# Designing a nanobody against a flavin reductase like domain-containing protein

Target, flavin reductase like domain-containing protein: MAFISTVSGEGIRNIAPYSCLMPILRPFDLICVASAKMRDTYVNIMETEEFVINLPGADMVEKVIPTASHVPPEIDEFELAGLEEKPSAKVTVPGIRGCYAWMECELHRIYEDTYMEVPYLLIVGKVVHLEVDDRIYNRNDGSWDTEAARPLMMVESDRGMHFCTVTDLKYFEPYGAMFPDGKDPLSWMYKEESP

Starting nanobody, numbered sequentially like the target: QVQLQESGGGLEQAGDSLRLSCAASGLTVSEYAMGWFRQAPGKEREFVAYIKPVTGSTYYTNSVKGRFTISRDNAKNTVYLQMNSLKPEDTAVYYCARAIYRAGLKSEENYDYWGQGTQVTVSS

All structures and outcomes here are computed predictions rather than measurements, and real binding may differ.

## The CDR2 and CDR3 contacts

The first step pairs P53V in CDR2 with Y101Q in CDR3. The binder's P53 rests against target E49, while its Y101 lies on target K90, V91 and T92. Together the substitutions are predicted to worsen binding. The variant has no reliable pose, so neither can be singled out. The starting design remains the template, the best design so far.

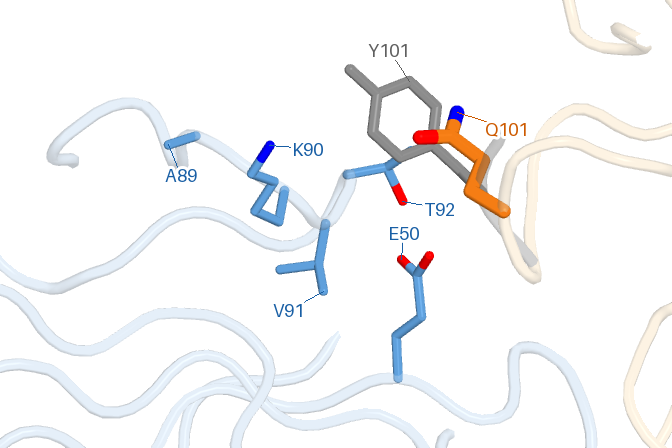
Y101Q near target K90, V91 and T92, with the old side chain gray, the new one orange and target residues blue. Throughout, dashed lines are the polar contacts of just the one model drawn; the text goes by what most predictions agree on, which may be fewer bonds.

Next comes G104H, at a CDR3 glycine with no stable target contact. Relative to the template, the predicted association is about the same. The histidine reaches target T92, but this contact apparently adds little, and it is not kept.

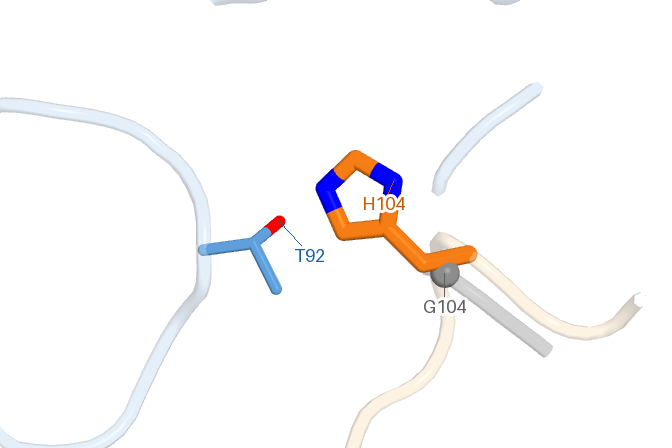
G104H beside target T92.

P53L with Y101T again replaces the binder's proline on target E49 and its tyrosine on target K90 to T92. This variant's predicted engagement fades sharply, and no dependable pose emerges. Losing proline's backbone constraint or tyrosine's broad ring could each contribute.

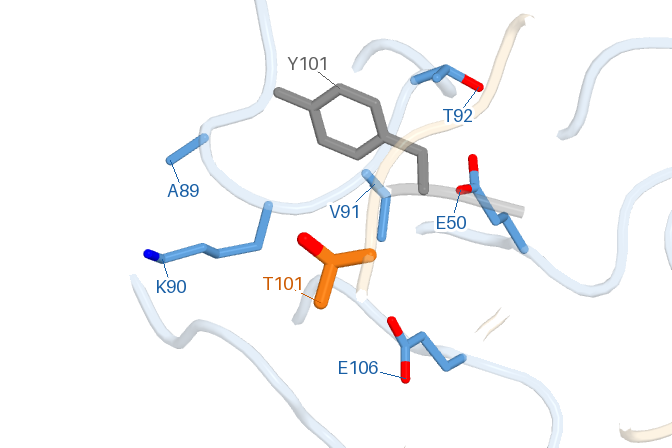
Y101T near target K90, V91 and T92, with the variant overlaid on the template's pose.

P53R with Y101F alters the same two contacts, adding a charge at the first and removing only a hydroxyl at the second. The prediction places it far below the template, again without a trustworthy pose. Keeping the ring does not rescue this pair, which casts suspicion on the loss of proline without proving it responsible.

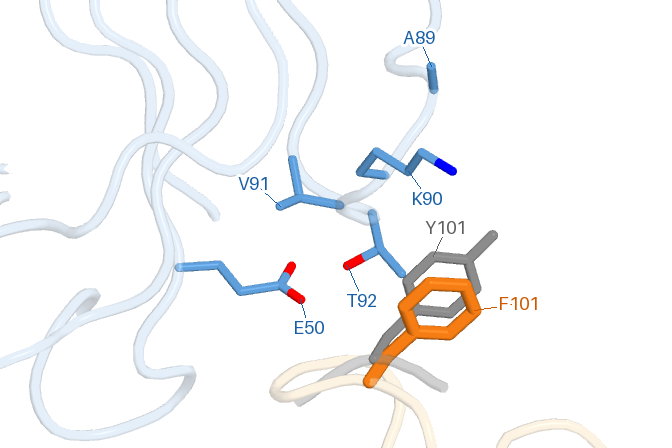
Y101F near target K90, V91 and T92.

The following step combines T55L and R102T. Binder T55 touches target M46 and E49, and hydrogen-bonds to E49 through both side chain and backbone. Binder R102 forms salt bridges with target E49 and E106, lies against E50, and hydrogen-bonds to E50 and the L107 backbone. The change is predicted to hurt binding badly, leaving the pose uncertain. Removing a hydroxyl and a positive charge from this acidic patch is a plausible cause, though their shares are unknown. The template is still the starting design.

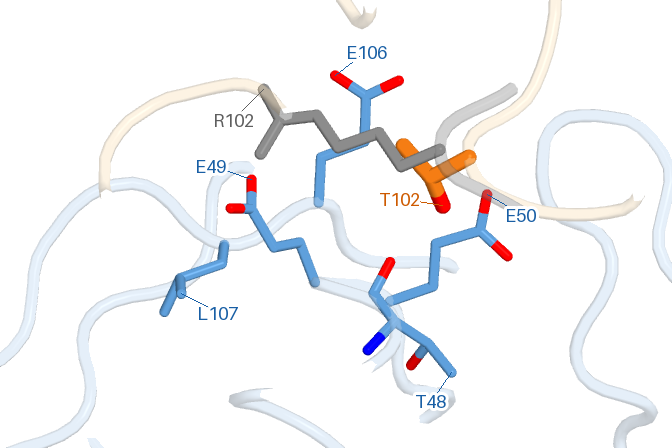
R102T near target E49, E50, E106 and L107, with the variant overlaid on the template's pose.

## Around target E49 and E106

Consider V54I, at a binder valine that nestles against target E49, L107 and H108 and bonds to E49 through its backbone. It is expected to improve binding, and it becomes the template. Isoleucine keeps the same partners, and its extra carbon probably fills the space better. Nearby, binder K52 now touches target T48 and bonds to its backbone, and binder T55 bonds to the target's M46 backbone. In exchange, binder Y101 leaves target V91 and T92, and binder R102 loses its backbone bond to target E50.

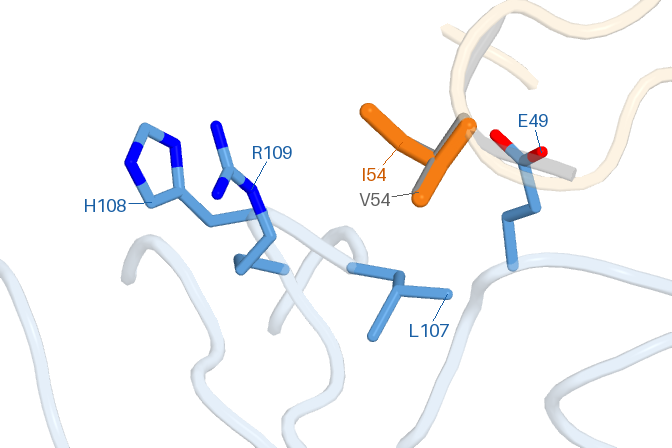
V54I among target E49, L107, H108 and R109.

K52R and Y101R come together. In the template, K52 touches target T48 and E49 and bonds to the T48 backbone, while Y101 rests only on target K90. Relative to that design, the pair strengthens the predicted association, and both substitutions are carried forward. Binder R52 bonds to the backbone of both target E47 and T48. Binder R101 forms a salt bridge with target E106 and lies against V128, and binder R102 is in contact with target E50. Arginine's broad, charged tip suits both backbone carbonyls and carboxylates, so either substitution could be helping.

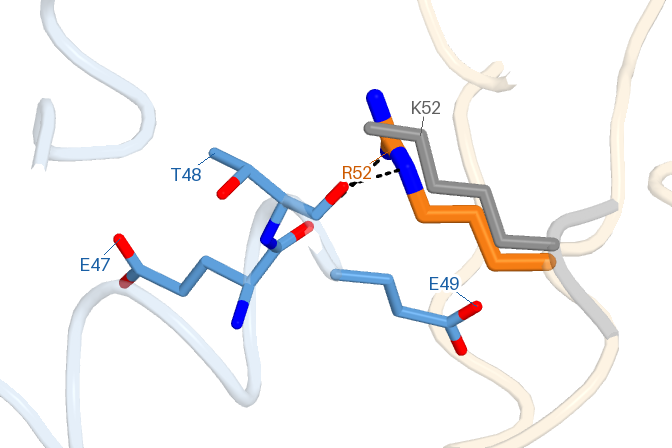
K52R beside target E47, T48 and E49.

R52T shortens the binder side chain that bonds to the target's E47 and T48 backbone and touches T48 and E49. This variant's modelled engagement drops steeply, so R52 stays. Threonine touches and hydrogen-bonds to target E49 alone, and the pose shifts. Binder Y50 and Y59 find backbone bonds to target E47 and M46, respectively, but binder P53 loses target E49, I54 loses H108, and T55 loses its bond to M46. A long, basic side chain seems to help hold CDR2 in place.

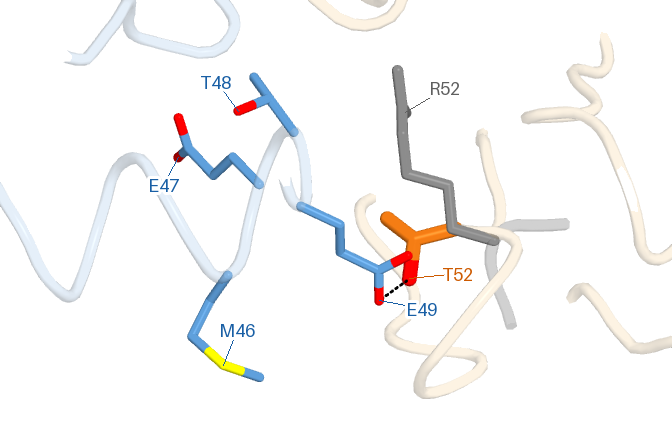
R52T near target M46, E47, T48 and E49.

R102K keeps the charge of a binder residue that bridges target E49 and E106, touches E50, and bonds to E106 and the L107 backbone. The calculation puts it far below the template. Lysine retains the E49 salt bridge and both hydrogen bonds, but loses the E106 salt bridge and the E50 contact. Its single amino group probably cannot span two carboxylates as arginine's guanidinium does. Positive charge alone appears insufficient here.

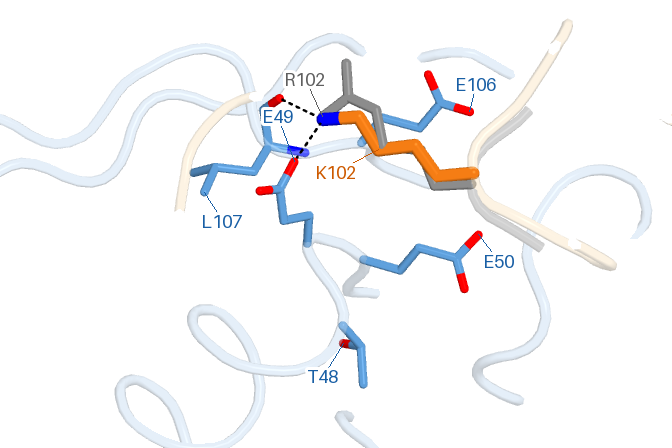
R102K among target E49, E50, E106 and L107.

## The edges of the interface

R101L is paired with G104S. Binder R101 holds the salt bridge to target E106 and leans on V128, whereas G104 only grazes target T92. The change is predicted to hurt binding severely and is dropped. Leucine cannot form a salt bridge, which may explain the loss, but with no settled pose and serine added too, the cause stays open.

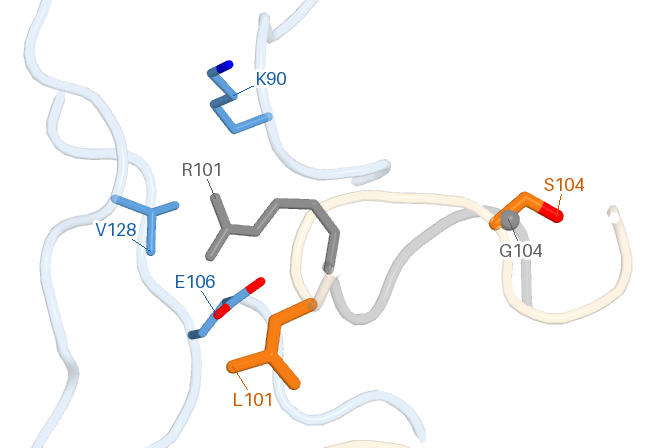
R101L and G104S near target K90, E106 and V128, with the variant overlaid on the template's pose.

Now consider S57F with G104H. The CDR2 serine hydrogen-bonds to the target's E47 backbone, and the glycine still just brushes target T92. The pair is expected to improve binding, and both enter the template. Binder F57 trades the hydrogen bond for packing against target E47, while H104 settles on target T92. The rings probably cover more surface at the rim. G104H alone made little difference earlier, which hints at a role for F57, but that was on another template and S57F is never tried alone.

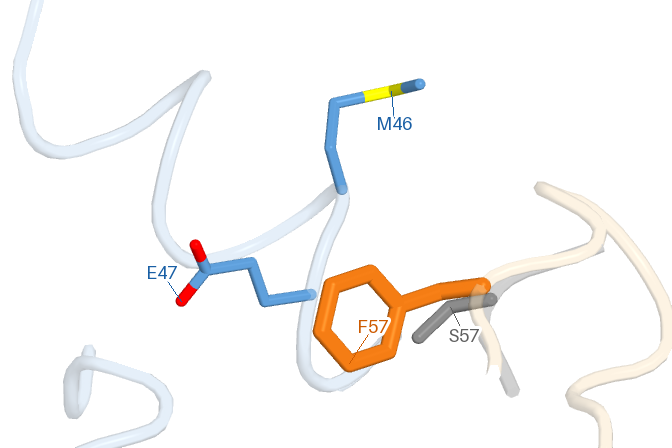
S57F beside target M46 and E47.

## CDR1 and the start of CDR3

E31D shortens a CDR1 side chain that has no lasting target contact. Relative to the template, the predicted association barely changes, and the substitution is not adopted. Aspartate also makes no stable contact, so the target presumably has little way to distinguish the two.

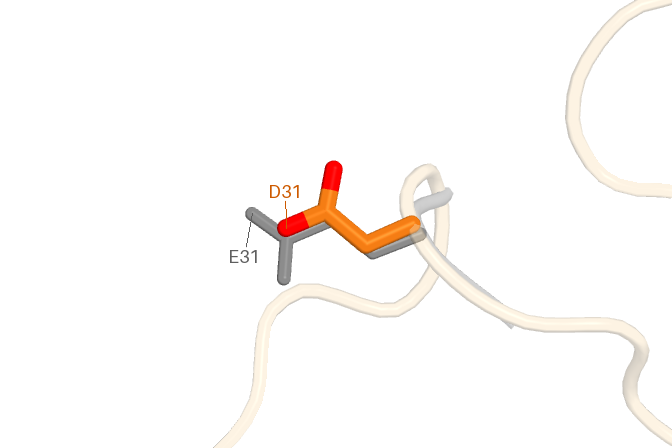
E31D, with no target residue close enough to be drawn.

E31D returns alongside I100D, at a CDR3 isoleucine that likewise has no consistent target partner. This variant's modelled engagement remains about steady, and the template is unchanged. Neither aspartate engages the target. Even beside the binder's two CDR3 arginines, an added negative charge seems tolerated when it stays out of the interface.

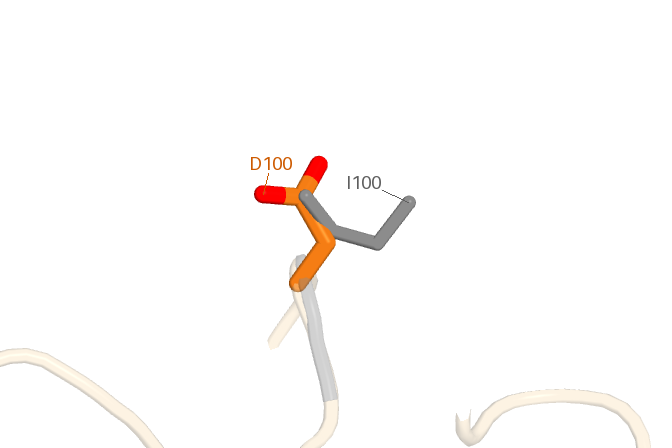
I100D, with no target residue close enough to be drawn.

## Back to the acidic patch

R101Q replaces the binder arginine that pairs with target E106 and rests on V128. The prediction places it below the template, so R101 is retained. Glutamine only skims target K90 and E106, with no salt bridge and no packing on V128. This single substitution suggests that arginine's charge and reach both matter here, consistent with the earlier pairs that placed arginine or leucine at this position.

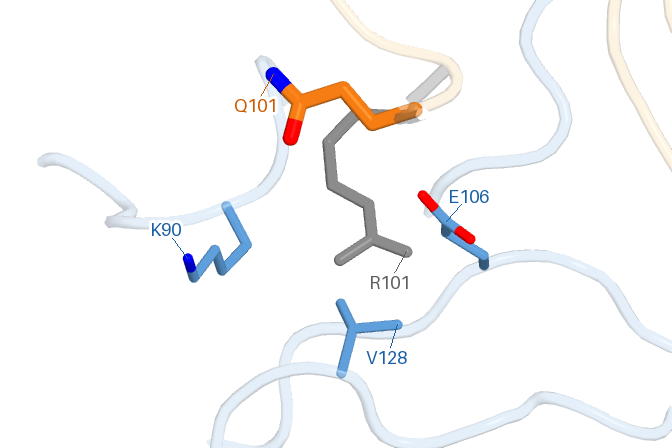
R101Q near target K90, E106 and V128.

P53R, now on its own, replaces the binder proline lying against target E49. The change is predicted to hurt binding greatly and is discarded. The new arginine makes a backbone bond to target E49 and bonds to the L107 backbone, but its neighbors pay. Binder R52 loses its bond to target T48, and binder R102 loses both the E49 salt bridge and the E50 contact. Proline probably shapes CDR2 so that the surrounding contacts fit, which would also agree with the poorer predictions for its valine, leucine and arginine replacements in pairs.

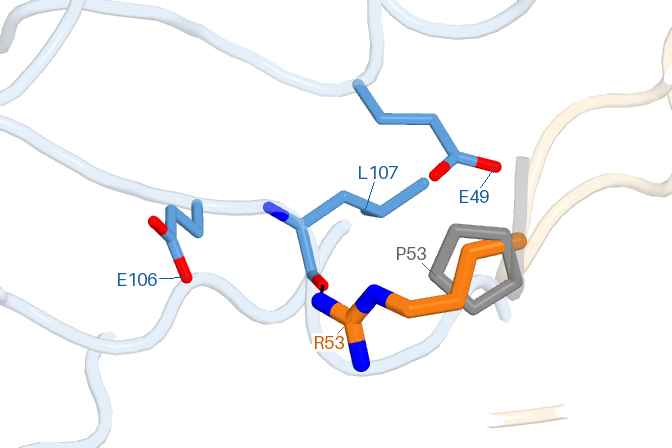
P53R near target E49, E106 and L107.

## What this target wants from a binder

The best design carries K52R, V54I, S57F, Y101R and G104H. It is predicted to bind far better than the start, with moderate confidence in the modelled interface.

Final nanobody: QVQLQESGGGLEQAGDSLRLSCAASGLTVSEYAMGWFRQAPGKEREFVAYIRPITGFTYYTNSVKGRFTISRDNAKNTVYLQMNSLKPEDTAVYYCARAIRRAHLKSEENYDYWGQGTQVTVSS

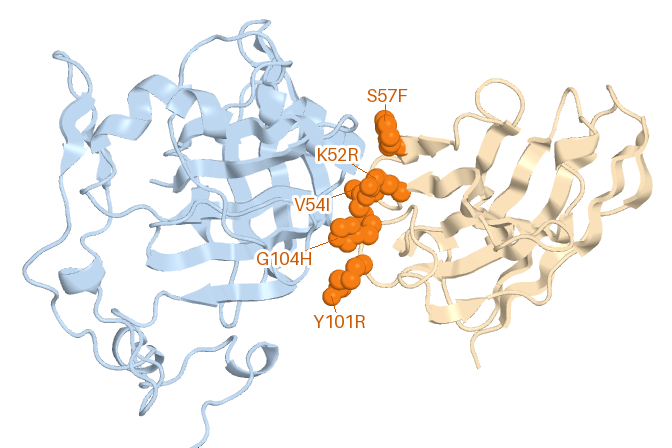
The final complex, with the target pale blue, the binder pale orange and side chains that differ from the start as orange spheres.

The predictions favor a binder built around target E49 and E106, with three well-placed arginines. Binder R102 bridges both glutamates, R101 adds a second salt bridge to E106, and R52 reaches the backbone of target E47 and T48.

In CDR2, they favor proline at 53 and the hydrophobic isoleucine at 54, against target L107 and H108. Binder T55 supplies hydrogen bonds to target M46 and E49, although its importance is not isolated. At the rim, the rings of F57 and H104 are favored as a pair, resting on target E47 and T92. Binder positions 31 and 100 offer little with the aspartates tried.

The predictions argue against shortening or neutralizing the arginines, against even lysine at 102, and against replacing P53. An acidic target does not welcome positive charge everywhere: it is favored where it adds contacts without disrupting those already in place.